# Editing a minibinder against gluconokinase

Target, gluconokinase: MAGQSIIIMGVSGCGKSSVGAAIANALGAKFIDGDDLHPRANIQKMASGQPLDDNDRAPWLERLNDAAYSLRHKNEVGLIVCSSLKRRYRDRLRQDNPEMLFLYMKGSFDVILERLKARAGHFMPTDLLKSQFEALEEPAANETDVVSIDIDGDFDEVVARGLAALRNAGVVSRR

Starting binder, 67 residues: STMSLDQLKALLKKIKMSEKDSKILIEYFNYIKDPGTKRVDPRGMYKAMMAILMLRDGDGDIEVLFR

The binder's second helix rests on target Phe123 and Leu128. Its third helix runs past target Met46, Arg57 and Gln132, the following loop reaches target Trp60, and its fourth helix meets target Ser12 and Arg119.

All structures and outcomes here are computed, so the effects are plausible but untested. Each round edits the parent, the best design so far.

## Round 1: isoleucine 52 to aspartate, aspartate 59 to asparagine

The predicted loss is large, and the parent stays. In the parent, binder Ile52 lies against target Leu128, while binder Asp59 touches target Trp60 and hydrogen-bonds through its backbone to target Gln132. The variant has no reliable pose. A charge beside leucine may be costly, but either edit could be responsible.

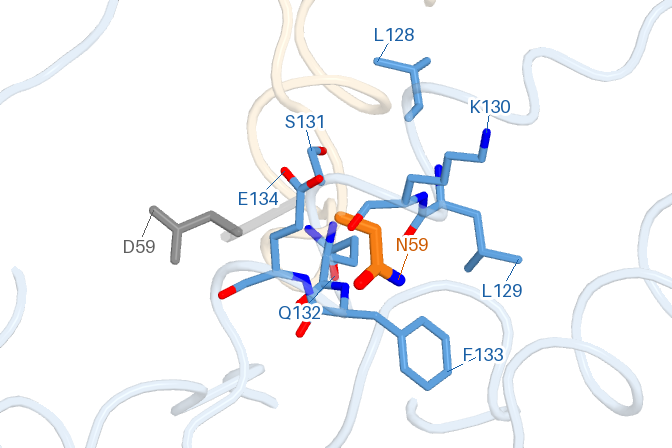
Aspartate 59 to asparagine, overlaid on the parent's pose near target Leu128 and Gln132, with the old side chain gray, the new one orange and target residues blue. Dashes in these pictures mark polar contacts in a single prediction; only those that persist from model to model count as bonds in the text.

## Round 2: glutamate 27 to alanine, tyrosine 31 to phenylalanine, leucine 55 to glutamine

This variant comes out behind in the prediction and is dropped. Binder Glu27 and Tyr31 flank target Phe123 in the parent, and binder Leu55 sits against target Leu128 and Gln132. Polar glutamine may suit that leucine poorly, though the new placement is too uncertain to tell.

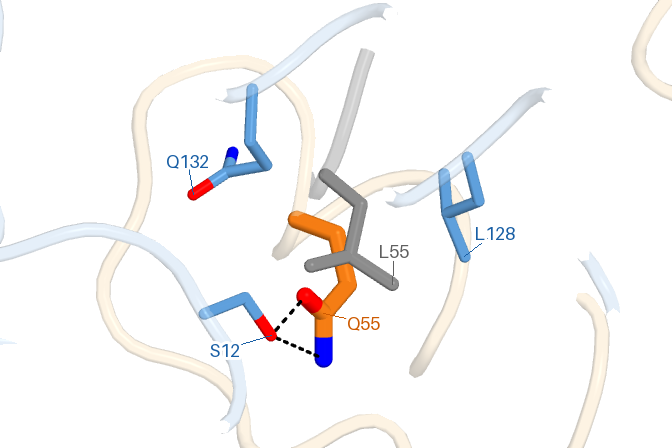
Leucine 55 to glutamine, with target Ser12, Leu128 and Gln132.

## Round 3: methionine 50 to valine, isoleucine 52 to tyrosine

The modelled interaction gets weaker, so neither edit is kept. The parent's third helix sets Met50 on target Met46 and Ala47, and Ile52 on target Leu128. Valine shortens one side chain and tyrosine enlarges the other, perhaps spoiling the fit, but no trustworthy pose emerges.

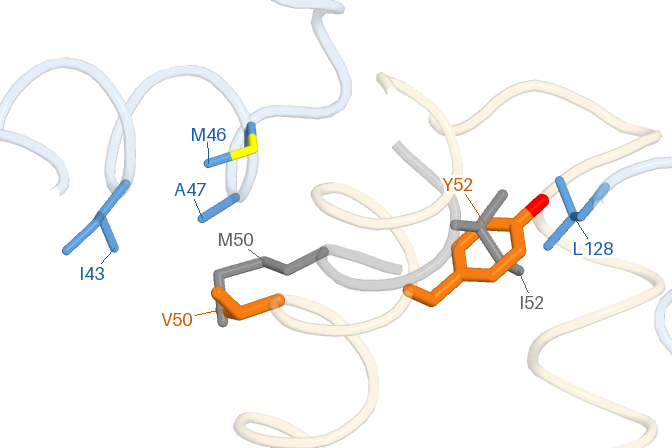
Methionine 50 to valine and isoleucine 52 to tyrosine, with target Met46, Ala47 and Leu128.

## Round 4: leucine 53 to alanine, glutamate 63 to methionine

The prediction is essentially unchanged, and the parent is retained. Binder Ala53 keeps leucine's contact with target Met46 but loses target Gly49. Binder Met63 still lies along target Arg119, without glutamate's salt bridge. Neither lost contact seems essential here.

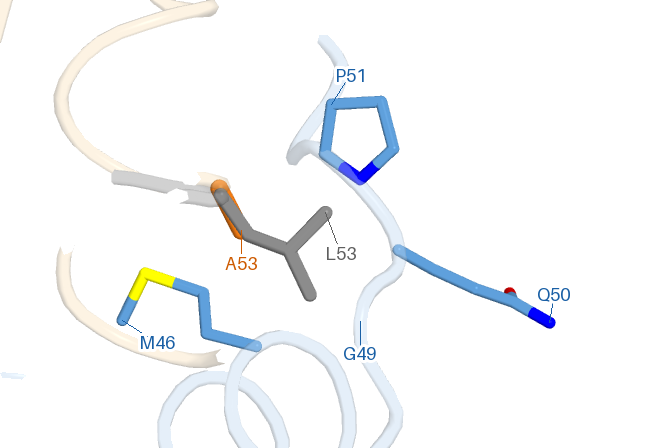
Leucine 53 to alanine, with target Met46, Gly49 and Pro51.

## Round 5: leucine 55 to valine, glycine 60 to leucine, glutamate 63 to isoleucine

Predicted binding is far weaker, and the edits are discarded. The parent's loop residue Gly60 grazes target Ser12, Asp35 and Ser83, where leucine may not fit. The other edits alter the binder's partners for target Leu128 and Arg119. Without a dependable pose, the cause stays open.

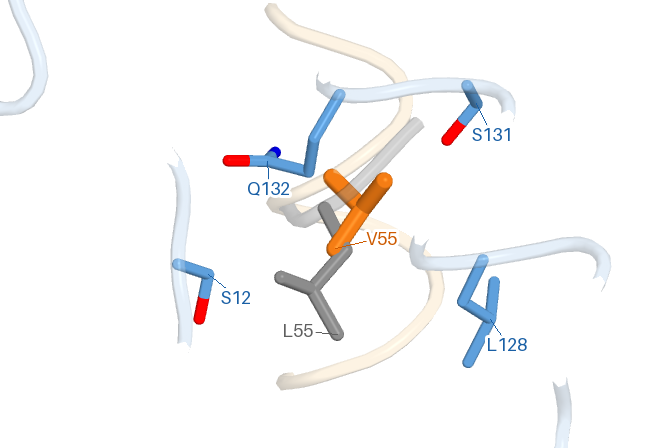
Leucine 55 to valine, overlaid on the parent's pose near target Leu128 and Gln132.

## Round 6: tyrosine 31 to arginine, arginine 56 to glutamine, aspartate 57 to asparagine

The result is a predicted loss, leaving the parent in place. Binder Arg56 and Asp57 form salt bridges with target Asp127 and Arg57, which neutral amides cannot reproduce. Target Phe123 also loses binder Tyr31 as a neighbour. The variant cannot be placed with confidence, so these effects remain entangled.

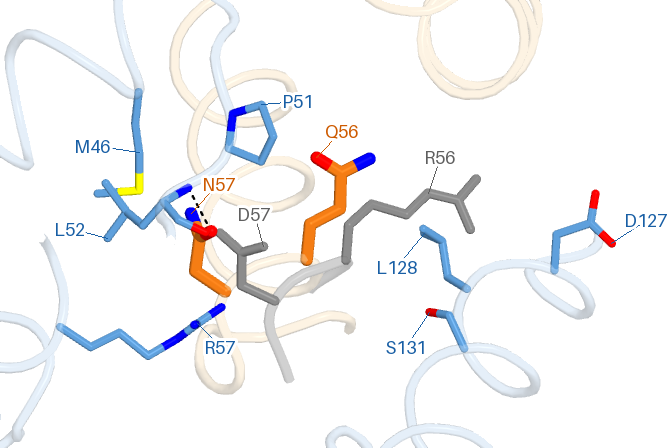
Arginine 56 to glutamine and aspartate 57 to asparagine, with target Leu52, Arg57 and Asp127.

## Round 7: methionine 54 to lysine, glycine 60 to arginine

The pair comes out far behind in the prediction and is set aside. In the parent, Met54 rests on target Asp35 and Met46, and the variant finds no convincing pose. Both replacements of binder Gly60 accompany large losses, suggesting little room there, although neither is tested alone.

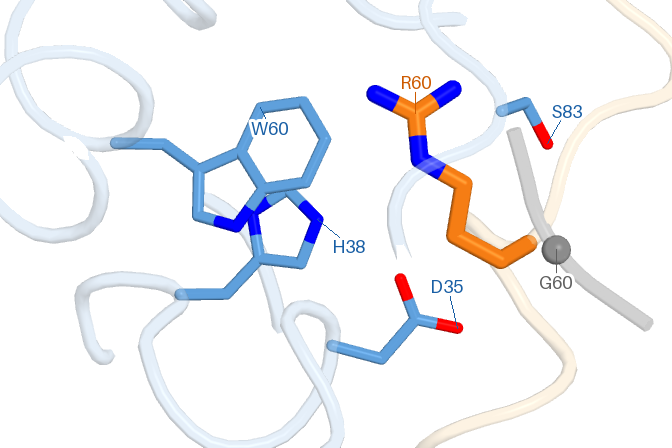
Glycine 60 to arginine, with target Asp35, Trp60 and Ser83.

## Round 8: aspartate 57 to serine

This single edit is predicted to bind much more tightly and becomes the parent. At the end of the third helix, binder Ser57 gives up the salt bridge to target Arg57. It keeps the hydrogen bond to the backbone of target Leu52, packs against that residue, and bonds to target Arg57 through its own backbone.

Nearby, binder Asp59 trades its bond to target Gln132 for bonds to target Ser83, despite approaching the like charge of target Asp35. The smaller side chain may let the loop settle better.

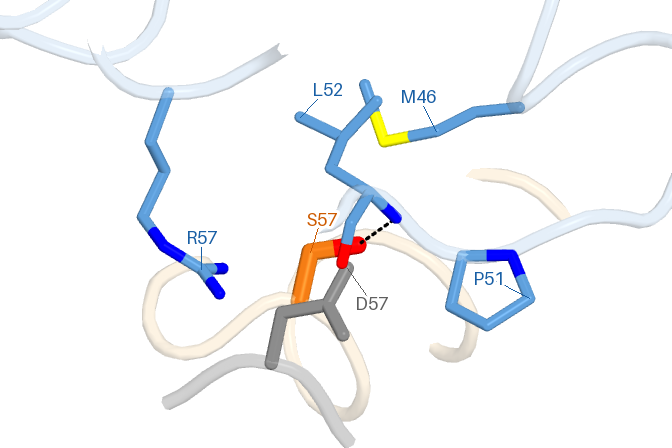
Aspartate 57 to serine, with target Pro51, Leu52 and Arg57.

## Round 9: isoleucine 24 to leucine, arginine 56 to glutamine

The modelled interaction weakens, and the serine design remains the parent. Binder Leu24 adds target Phe123 to its contact with target Leu128. However, binder Gln56 loses the salt bridge to target Asp127, and binder Asp59 lets go of target Ser83. The polar losses may outweigh the added packing.

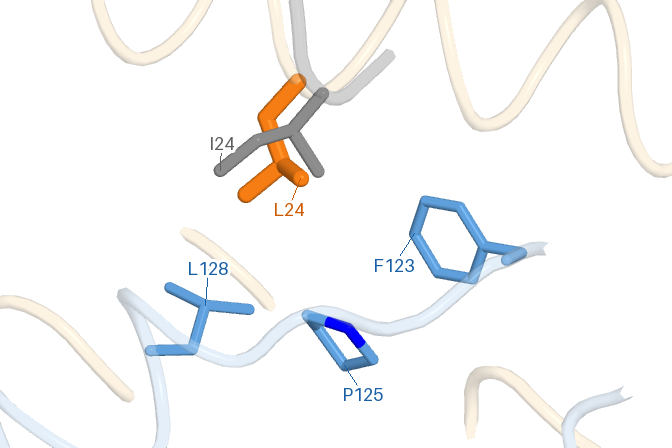
Isoleucine 24 to leucine, with target Phe123, Pro125 and Leu128.

## Round 10: tyrosine 31 to methionine

The edit comes out behind in the prediction and is not kept. Binder Met31 still touches target Phe123, but in the fourth helix binder Leu65 leaves that ring and binder Phe66 leaves target Pro125. Despite new contacts with target Gly13 and Leu128, tyrosine appears to support this cluster better than flexible methionine.

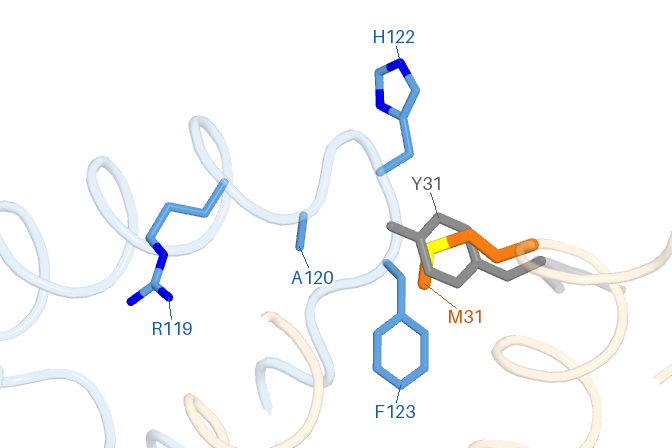
Tyrosine 31 to methionine, with target His122 and Phe123.

## Round 11: isoleucine 15 to leucine, aspartate 61 to glutamate

A predicted gain makes this the new parent. Binder Asp61, in the loop, only brushes target Ser12 and Ser17. Glutamate, one carbon longer, hydrogen-bonds to target Ser12 and the Gly13 backbone and forms a salt bridge with target Lys16. In the first helix, binder Leu15 stays on target Ser48, leaves Gly49 and adds a backbone bond to target Gln50. Glutamate's reach is a plausible explanation, but the edits are not separated.

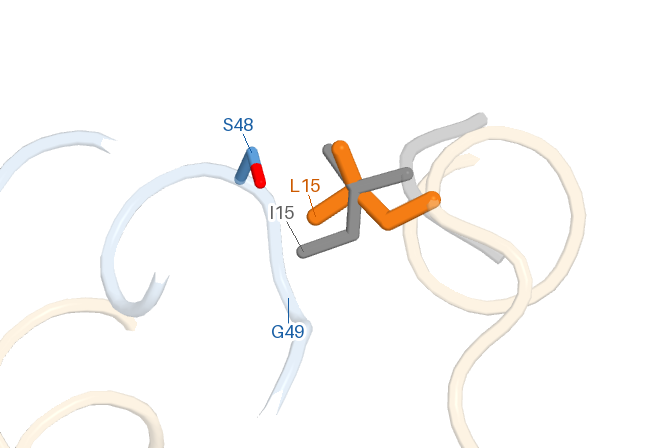
Isoleucine 15 to leucine, with target Ser48 and Gly49.

## Round 12: isoleucine 24 to tryptophan, tyrosine 28 to phenylalanine, leucine 53 to glutamate

The modelled interaction gets stronger, and all three edits are carried forward. The pose shifts. Binder Trp24 spans target Phe123, Asp127 and Leu128, where isoleucine touched Pro125 and Leu128, and binder Phe28 stays on target Phe123. Binder Glu53 leaves the patch around target Met46 to lie on target Leu52 and pair with target Arg57. Both the broad ring and the new salt bridge could contribute.

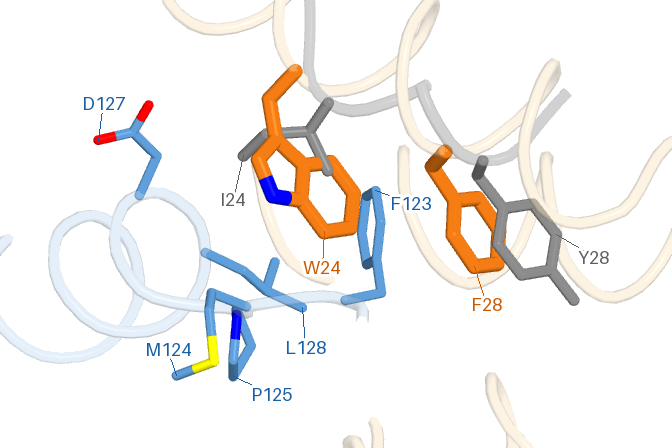
Isoleucine 24 to tryptophan and tyrosine 28 to phenylalanine, with the old binder overlaid on the new pose near target Phe123, Asp127 and Leu128.

## Round 13: tryptophan 24 to isoleucine, glutamate 53 to aspartate, serine 57 to aspartate

The variant falls far behind in the prediction, so the parent stands. The pose moves again, and binder Ile24 retains only target Leu128. Binder Asp53 touches target Pro51 and bonds to the Leu52 backbone, while the salt bridge to target Arg57 passes to binder Asp57. As round 8 suggests, a bridge from that position need not help.

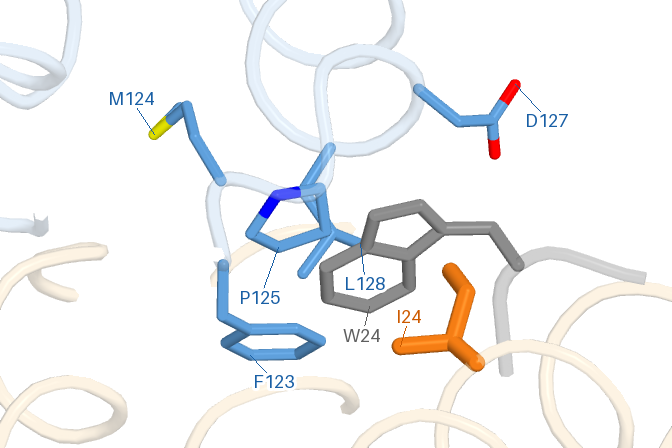
Tryptophan 24 to isoleucine, with target Phe123, Asp127 and Leu128.

## Round 14: tyrosine 31 to phenylalanine, methionine 50 to lysine, glutamate 63 to lysine

A large predicted loss rules out carrying these forward. In the parent, Tyr31 touches target His122 and Phe123, Met50 touches target Met46, and Glu63 pairs with target Arg119. Lysine could turn that last attraction into repulsion, but no reliable pose is available to check.

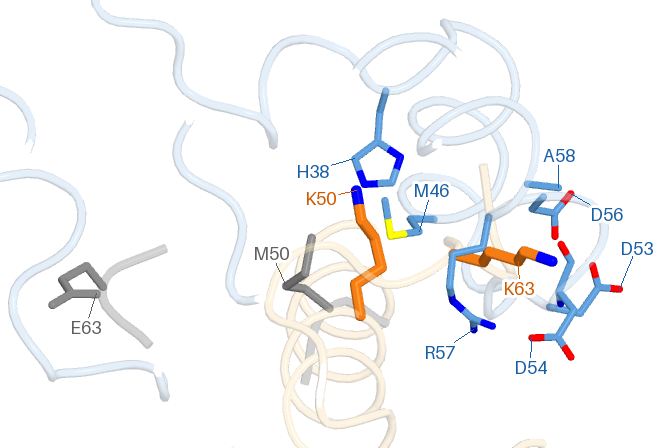
Methionine 50 to lysine and glutamate 63 to lysine, overlaid on the parent's pose, with target His38, Met46 and Arg57.

## Round 15: methionine 50 to arginine, isoleucine 52 to valine, aspartate 59 to methionine

This design is predicted to bind more tightly and takes over as parent. Binder Arg50 keeps the contact with target Met46 and adds a salt bridge to target Asp35. Binder Met59 adds target Cys82 to aspartate's contacts with target Trp60 and Tyr89, a largely nonpolar setting that should suit it. Binder Val52, like isoleucine, only skims target Pro51. Elsewhere, binder Trp24 gains a hydrogen bond to the backbone of target Met124. The credit cannot be divided.

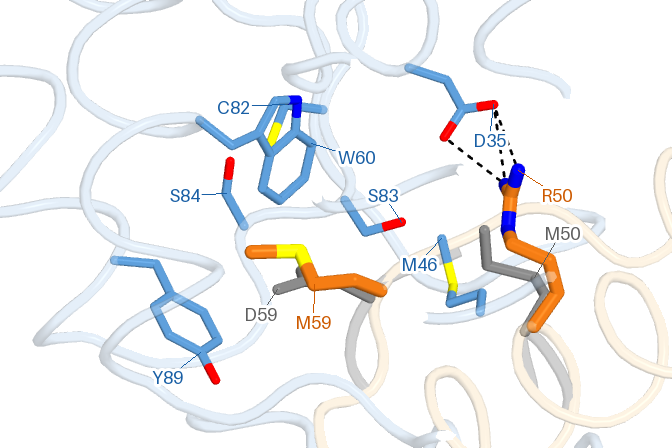
Methionine 50 to arginine and aspartate 59 to methionine, with target Asp35, Met46, Trp60, Cys82 and Tyr89.

## Round 16: glutamate 27 to alanine, tyrosine 31 to histidine, isoleucine 62 to proline

Predicted binding is weaker, and the parent holds. Binder Ala27 and His31 both contact target Phe123. In the fourth helix, binder Pro62 touches target Ser12 but loses isoleucine's backbone bond to it and the packing on target Leu116 and Leu128. Proline has no backbone NH to donate, which may contribute. Bonds to target Gln132 also disappear.

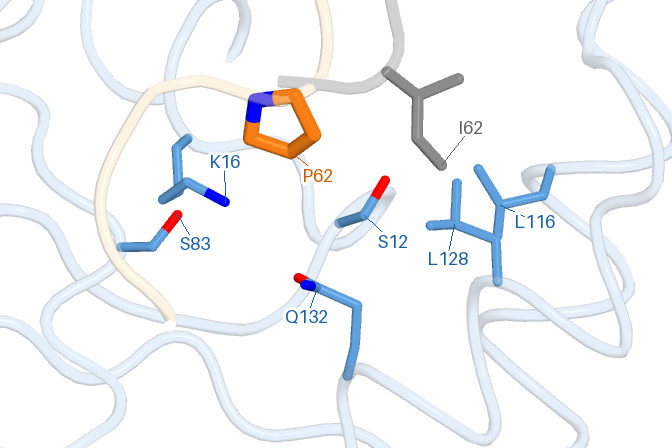
Isoleucine 62 to proline, with target Ser12, Leu116 and Leu128.

## Round 17: phenylalanine 28 to methionine, glutamate 61 to asparagine, phenylalanine 66 to valine

The modelled interaction gets much weaker, and none of these edits is retained. Binder Met28 and Val66 both lose target Phe123. Binder Asn61 gives up target Ser12 and Lys16 for Ser17, Asp35 and Val81. New loop bonds to the target around Ser84 apparently cannot replace the aromatic packing and salt bridge.

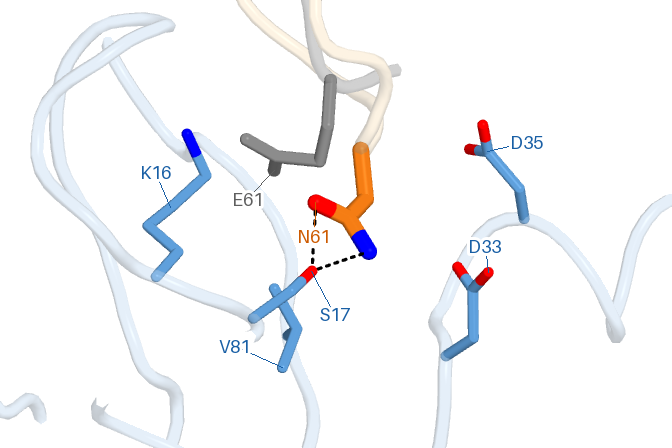
Glutamate 61 to asparagine, with the old binder overlaid on the new pose near target Lys16, Ser17, Asp35 and Val81.

## Round 18: tryptophan 24 to isoleucine, methionine 59 to aspartate

These reversions bring a large predicted loss and are dropped. Binder Ile24 touches target Pro125 and Leu128 but loses Phe123 and the bond to Met124. Binder Asp59 keeps only target Trp60. The pose shifts, and the first helix leaves target Pro51. This supports tryptophan and methionine together, without isolating either.

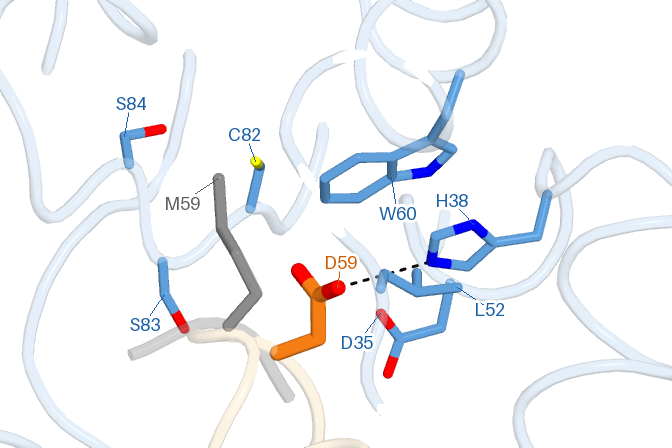
Methionine 59 to aspartate, with target Asp35, Trp60 and Cys82.

## The final design

The round 15 design is the best overall, with a confidently modelled interface and much tighter predicted binding than the start. It carries the edits of rounds 8, 11, 12 and 15.

Final binder: STMSLDQLKALLKKLKMSEKDSKWLIEFFNYIKDPGTKRVDPRGMYKAMRAVEMLRSGMGEIEVLFR

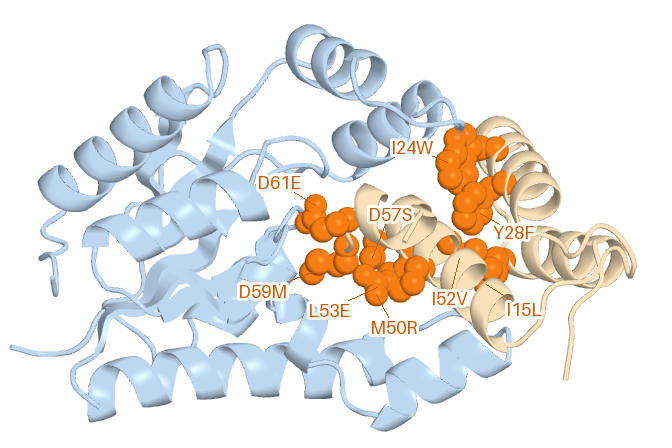
The whole final complex, with the target pale blue, the binder pale orange and side chains that differ from the start as orange spheres.

## What this target wants

The predictions favor aromatic cover for target Phe123, supplied by binder Trp24, Phe28, Tyr31 and Phe66, and nonpolar packing on target Leu128 from binder Trp24, Met54, Leu55 and Ile62. Methionine suits binder position 59, beside target Trp60, Cys82 and Tyr89.

They also favor long charged side chains that reach their partners: binder Arg50 to target Asp35, binder Glu53 to target Arg57, and binder Glu61 to target Lys16. Binder position 57 does better with a small serine than with aspartate, even at the cost of a salt bridge.

The predictions argue against shrinking the binder's aromatic residues, adding bulk at Gly60, or placing proline at 62 or lysine at 63. Only the preferences for Ser57 over aspartate and Tyr31 over methionine rest on single edits; the others are inferred from combinations.